Designing a nanobody against a gamma-glutamylcyclotransferase

This site on a gamma-glutamylcyclotransferase from Thermodesulfobacteriota mixes arginines, acidic side chains and exposed nonpolar patches. A binder must cover the greasy surface without stranding the charges beside it.

Target sequence: MSERSPPSDCVFVYGTLKRGGRYHRRIAPFARAWAEGWVPGRLVDLGAYPGWVPGRGRVWGEVVRIEPAAEALAVLDDLEDYHGPGDPANLYERVRVRVETGTGPVEAWAYRYLGPTAGRRVVPGGRWPVGRPGLG

Starting nanobody: QVQLQESGGGLVQAGGSLRLSCAASGSSIIIYDMGWYRQAPGKQRELVAHSELLGYATYADSVKGRFTISRDNAKNTVYLQMNSLKPEDTAVYYCNAERVKRTGVIYTYWGQGTQVTVSS

Predicted structure:
Amino acid sequence: MSERSPPSDCVFVYGTLKRGGRYHRRIAPFARAWAEGWVPGRLVDLGAYPGWVPGRGRVWGEVVRIEPAAEALAVLDDLEDYHGPGDPANLYERVRVRVETGTGPVEAWAYRYLGPTAGRRVVPGGRWPVGRPGLG
Amino acid sequence: QVQLQESGGGLVQAGGSLRLSCAASGSSIIIYDMGWYRQAPGKQRELVAHSELLGYATYADSVKGRFTISRDNAKNTVYLQMNSLKPEDTAVYYCNAERVKRTGVIYTYWGQGTQVTVSS
Repeated sequence: MSERSPPSDCVFVYGTLKRGGRYHRRIAPFARAWAEGWVPGRLVDLGAYPGWVPGRGRVWGEVVRIEPAAEALAVLDDLEDYHGPGDPANLYERVRVRVETGTGPVEAWAYRYLGPTAGRRVVPGGRWPVGRPGLG
Repeated sequence: QVQLQESGGGLVQAGGSLRLSCAASGSSIIIYDMGWYRQAPGKQRELVAHSELLGYATYADSVKGRFTISRDNAKNTVYLQMNSLKPEDTAVYYCNAERVKRTGVIYTYWGQGTQVTVSS
């Protein structure tokens, strides 16, 4: 099934794409609005970047309204190495999620980690730390 | 994956202008940081201009105020407008594309280059 590409949409970012994050500059050209929120699951520490996986808990991040959505998602898919649904090469999958925000739930895209988690630490509180601006 | 082809070079008198084009194929330029480099005979290749999607551009000190990098995403093309050209701008100019994966891996692609010759 081909999905329509609406002119704007939302993405939930919980790691290196957040404001202050290492790769924030990849989403910033498309970003029009930001709100804090969370999704159910666990955040695992993969070293330089995190992974959101199923589990108990909350993963905290930001909902970003993106425009034009199709271009934004193409950039993010490339960064996340997402090749489309079910591709065995995917490190992350892009899924629809319901993000809980202070002003109510928001439907968004998010990237869920598909790789191994054995031996990885769970990030305390489900919040990925971000570096200083300009350092990543 | 991306293929880059420069055009627009040539012979121009000092004080003149040229516009270089870098046509990309095989991949959209929206996923890349794009840039222009140049190499004069006997010198190392040097950065001339670098462009990000935010429209932030950086320039070598020697070309600042005279050169402008721009993108046309619809045409999948990057340009270098070169004004007030000087003989020391004589070089082969190369288009460059870089993309990064979240793991930190960087992929770098180069065009074949286009000659710019500025006569006194």

Numbering runs sequentially along each chain, without an antibody scheme. All structures and binding outcomes here are predictions, with no measured affinities behind them. Each round edits the parent sequence, the best design so far.

Round 1. Isoleucine 30 to valine, arginine 99 to histidine and glycine 104 to threonine together score far below the parent sequence. In the parent, Ile30 of CDR1 rests on the target's Glu71 and Val75, while Arg99 of CDR3 pairs with the target's Asp78. Histidine, shorter and mostly uncharged, would replace that salt bridge poorly. However, the variant has no reliable pose, and no single edit can be blamed.

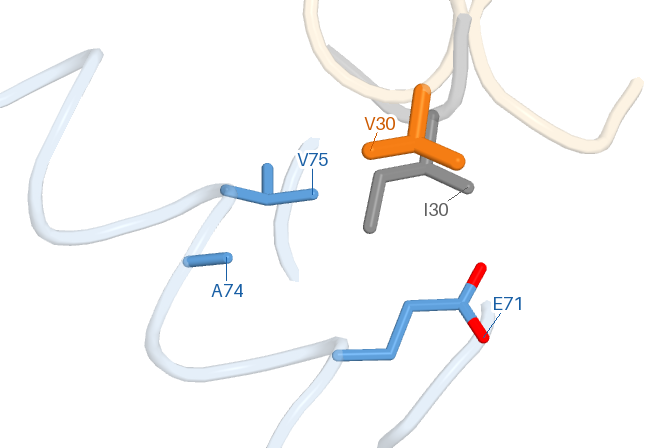
Isoleucine 30 to valine beside Glu71, Ala74 and Val75, with the old side chain gray, the new one orange and target residues blue. Here and below, any dashes link polar atoms that lie close in one sampled model; only those that persist from model to model count as bonds in the text.

Round 2. Leucine 53 to serine, arginine 102 to leucine and threonine 103 to histidine come out behind in the prediction. In CDR2, Ser53 trades contact with the target's Pro29 and Val75 for a hydrogen bond to Arg25. In CDR3, Leu102 loses the salt bridge to Glu80 but adds contact with Tyr23, and His103 stays against Tyr49. The lost nonpolar contact at 53 is one plausible cost.

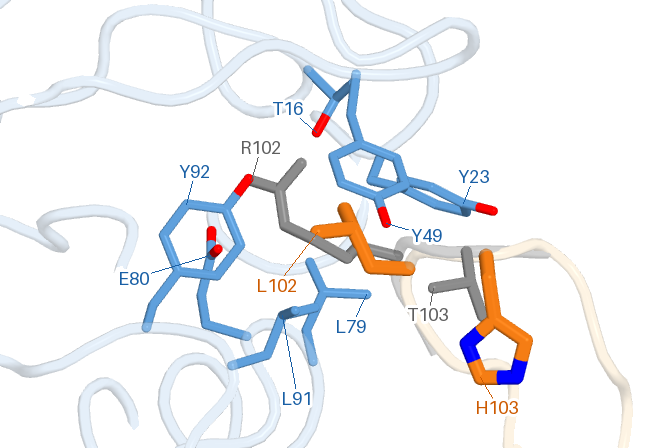
Arginine 102 to leucine and threonine 103 to histidine, with the target's Tyr23, Tyr49, Leu79 and Glu80.

Round 3. Tyrosine 32 to arginine with aspartate 33 to glycine is predicted to be strongly deleterious. The binder's Asp33 normally pairs with the target's Arg25 and Arg26, and Tyr32 only brushes Arg26. No dependable pose emerges, but removing a negative charge and adding a positive one near two arginines is probably unfavorable.

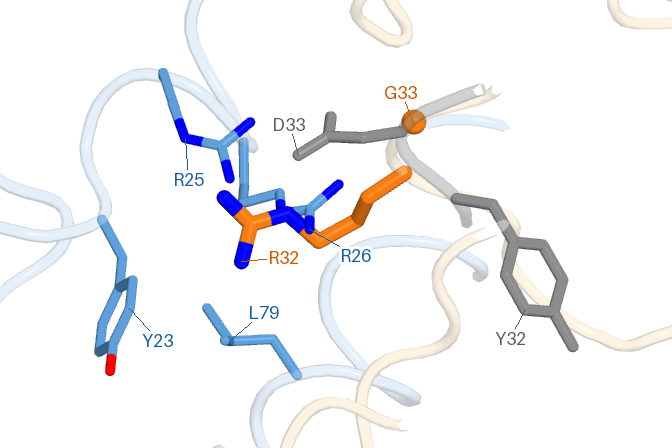
Tyrosine 32 to arginine and aspartate 33 to glycine, overlaid on the parent's pose near the target's Arg25 and Arg26.

Round 4. With leucine 53 to valine, lysine 101 to isoleucine and threonine 103 to tryptophan, the nanobody is predicted to bind much more weakly. The parent's Lys101 forms salt bridges with the target's Asp78 and Asp81 and hydrogen-bonds to Asp78's backbone. Isoleucine's side chain can do neither, making it the leading suspect, though the pose is uncertain and the other edits may contribute.

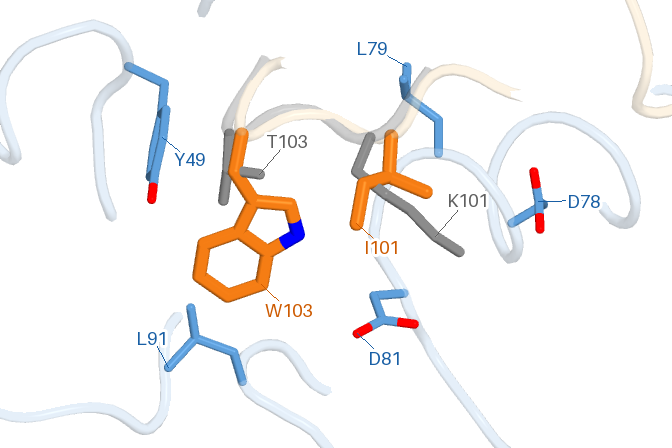
Lysine 101 to isoleucine and threonine 103 to tryptophan, with the target's Tyr49, Asp78 and Asp81.

Round 5. Glycine 104 to phenylalanine scores far below the parent sequence. Gly104 only grazes the target's Arg22 and Tyr23, and the variant cannot be placed with confidence. The loop may need glycine's small size or backbone freedom, which would also fit round 1.

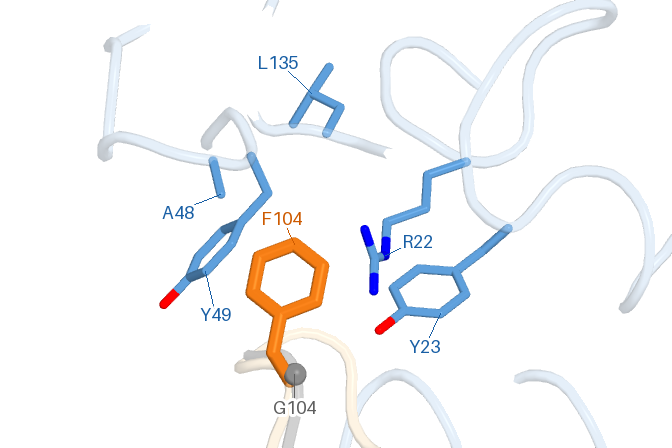
Glycine 104 to phenylalanine near the target's Arg22, Tyr23 and Tyr49.

Round 6. Threonine 103 to valine is predicted to be deleterious. Thr103 lies against the target's Tyr49, and valine keeps its shape while replacing the hydroxyl with a methyl. A polar group may be useful here, but without a trustworthy pose the contacts cannot settle it.

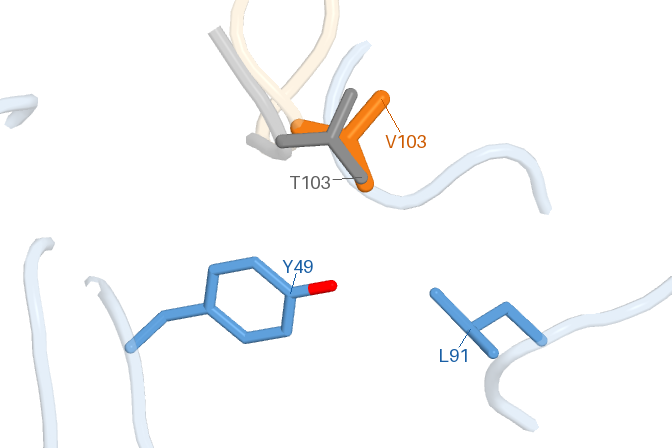
Threonine 103 to valine beside the target's Tyr49 and Leu91.

Round 7. Leucine 54 to glycine, valine 105 to isoleucine and threonine 108 to aspartate fall behind in the prediction. Leu54 covers the target's Ala28 and Pro29, whereas glycine hardly reaches Pro29. Binder positions 105 and 108 make no lasting contact before or after, so the uncovered patch is the likeliest explanation.

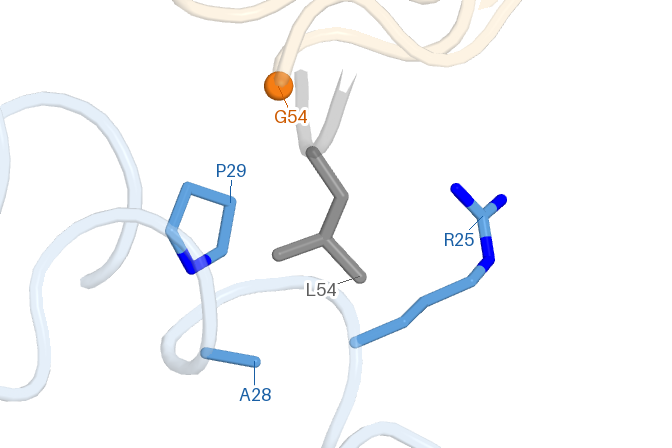
Leucine 54 to glycine near the target's Ala28 and Pro29.

Round 8. Leucine 53 to methionine is predicted to be neutral. Met53 keeps contact with the target's Val75 and exchanges Pro29 for Arg26. A flexible nonpolar chain of similar size apparently serves about as well. The parent sequence is still the starting nanobody.

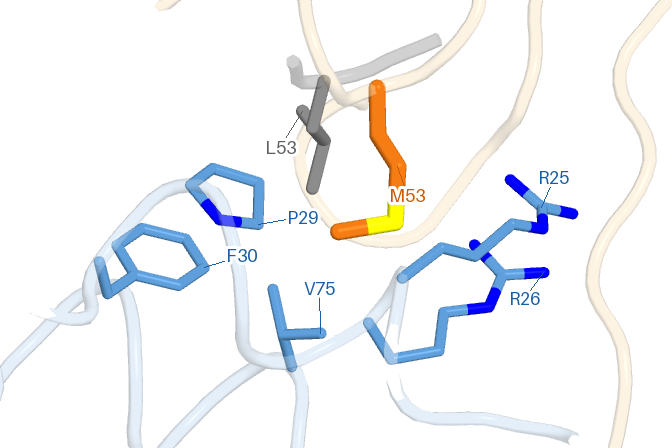
Leucine 53 to methionine among the target's Arg26, Pro29 and Val75.

Round 9. Arginine 102 to methionine with threonine 103 to tyrosine comes out ahead in the prediction, and both edits enter the parent sequence. Met102 gives up the Glu80 salt bridge, keeps the target's Tyr49, Leu79 and Tyr92, and adds Tyr23. Its backbone hydrogen bond to Leu79 survives. Tyr103 reaches beyond Tyr49 to Leu91 and hydrogen-bonds to Asp81. Methionine plausibly suits these aromatic surroundings, while tyrosine offers both a ring and a hydroxyl. Leu102 makes the same contacts in round 2, so methionine alone cannot take the credit.

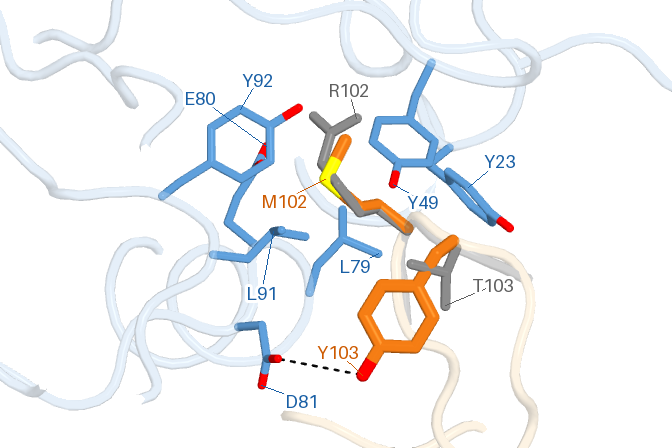
Arginine 102 to methionine and threonine 103 to tyrosine, with the target's Tyr23, Tyr49, Asp81, Leu91 and Tyr92.

Round 10. Leucine 54 to isoleucine is predicted to be beneficial and is carried forward. The side chain moves from the target's Pro29 to Phe30. Elsewhere, the binder's Glu52 gains contact with Arg25 and a salt bridge to Arg26, which Val100 also now touches. The benefit may come from this wider resettling of the interface.

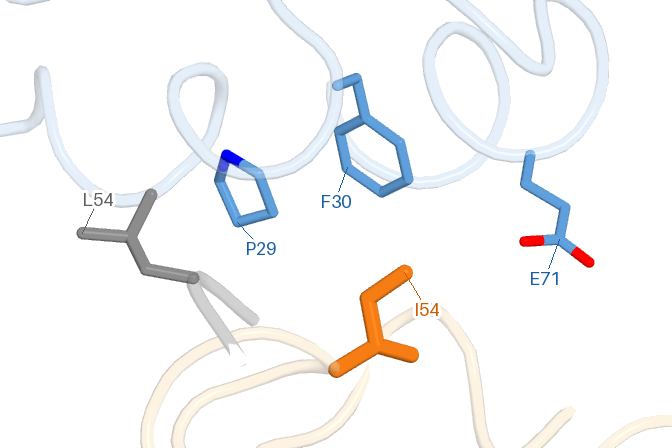
Leucine 54 to isoleucine near the target's Pro29 and Phe30, with the old binder overlaid on the new pose.

Round 11. Isoleucine 30 to valine, glycine 55 to alanine and valine 105 to threonine score above the parent sequence, and all are kept. Val30 still meets the target's Glu71, Thr105 stays clear of the interface, and Ile54 loses Phe30. Ala55 rests on Pro29, which glycine only skims, so its methyl may supply the gain. Valine 30 is evidently tolerated here, which points suspicion in round 1 toward the other two edits.

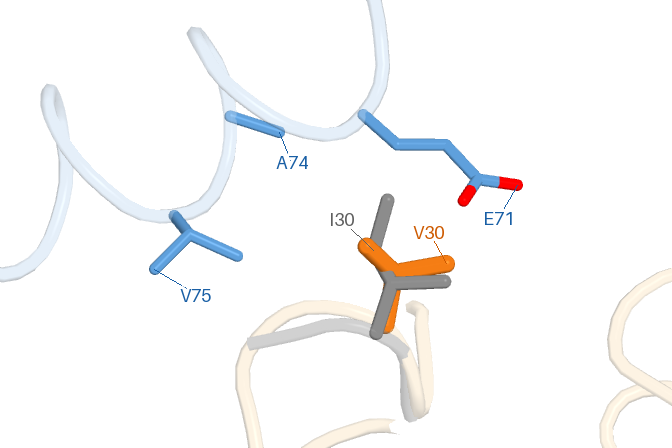
Isoleucine 30 to valine with the target's Glu71, Ala74 and Val75.

Round 12. After tyrosine 56 to aspartate, the design is predicted to bind more weakly. Tyr56 in CDR2 lies against the target's Arg25 and Pro29, while aspartate holds no contact. Ile54 picks up Pro29 and Phe30, and the binder's Asn73 hydrogen-bonds to Glu71, but these apparently cannot replace the ring. An added acid does not automatically find an arginine.

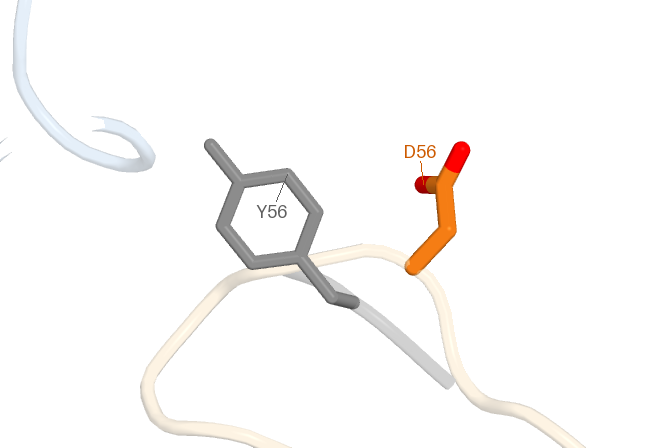
Tyrosine 56 to aspartate, with the old binder overlaid on the new pose and no target residue close enough to draw.

Round 13. Leucine 53 to tyrosine lands far behind in the prediction. Leu53 by now sits against the target's Arg26 and Val75. Tyrosine leaves both for Pro29, Phe30 and a hydrogen bond to Glu71. The ring may fit poorly where leucine sits, and the new hydrogen bond does not appear to compensate.

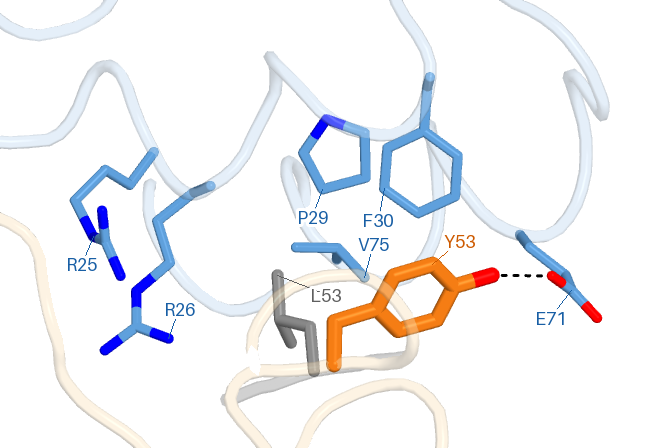
Leucine 53 to tyrosine among the target's Arg26, Pro29, Phe30, Glu71 and Val75.

Round 14. Glutamate 52 to glycine with leucine 53 to phenylalanine scores far below the parent sequence. Gly52 forfeits salt bridges to the target's Arg25 and Arg26. Phe53 keeps Arg26 and Val75 and adds Pro29, but the binder's Ala55 and Tyr56 lose their contacts. Asp33 gains a salt bridge to Arg25, and Ile31 a backbone hydrogen bond to Arg26. Lost charge pairing and a bulky ring could both contribute.

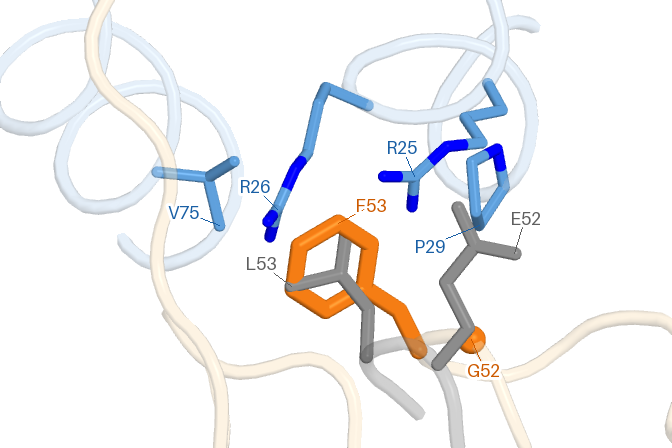
Glutamate 52 to glycine and leucine 53 to phenylalanine, with the target's Arg25, Arg26, Pro29 and Val75.

Round 15. Isoleucine 31 to glycine, alanine 55 to arginine and valine 100 to methionine are predicted to be strongly deleterious. Gly31 exchanges contact with the target's Ala74 and Asp78 for a backbone hydrogen bond to Arg26. Arg55 keeps Pro29 but approaches the target's like-charged Arg32. Met100 retains Tyr23, yet Lys101 loses its backbone hydrogen bond there and Tyr103 loses Leu91. Repulsion and lost packing probably outweigh the scattered new contacts.

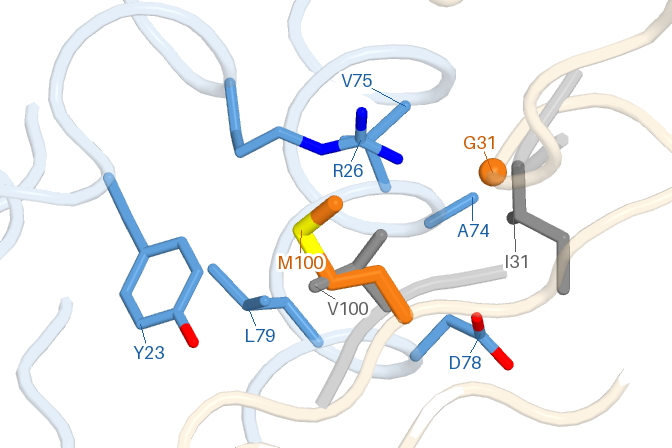
Isoleucine 31 to glycine and valine 100 to methionine, with the target's Tyr23, Arg26, Ala74 and Asp78.

The best design is that of round 11, carrying Val30, Ile54, Ala55, Met102, Tyr103 and Thr105. It scores far above the starting nanobody, and its interface is predicted with confidence.

Final sequence: QVQLQESGGGLVQAGGSLRLSCAASGSSIVIYDMGWYRQAPGKQRELVAHSELIAYATYADSVKGRFTISRDNAKNTVYLQMNSLKPEDTAVYYCNAERVKMYGTIYTYWGQGTQVTVSS

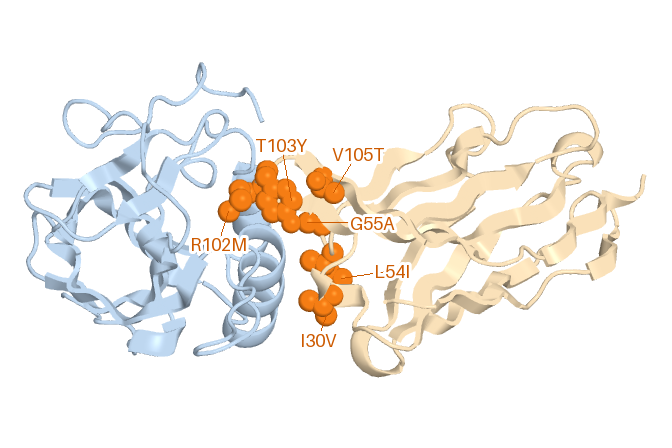
The final complex, with the target pale blue, the binder pale orange and the side chains that differ from the start as orange spheres.

The predictions favor matched charges: acids at binder positions 33 and 52 facing the target's Arg25 and Arg26, with Arg99 facing Asp78 and Lys101 facing both Asp78 and Asp81. In CDR3, they favor Met102 among the target's tyrosines and Leu79, together with Tyr103 reaching Leu91 and Asp81. Along the target's helices, they favor aliphatic side chains at 30, 31 and 54, leucine or methionine at 53, alanine at 55 and tyrosine at 56. Single edits argue against tyrosine at 53, aspartate at 56, valine at 103 and phenylalanine at 104. Combined edits suggest, less firmly, avoiding positive charge at 32 or 55 and any loss of the salt bridges at 33, 52, 99 and 101.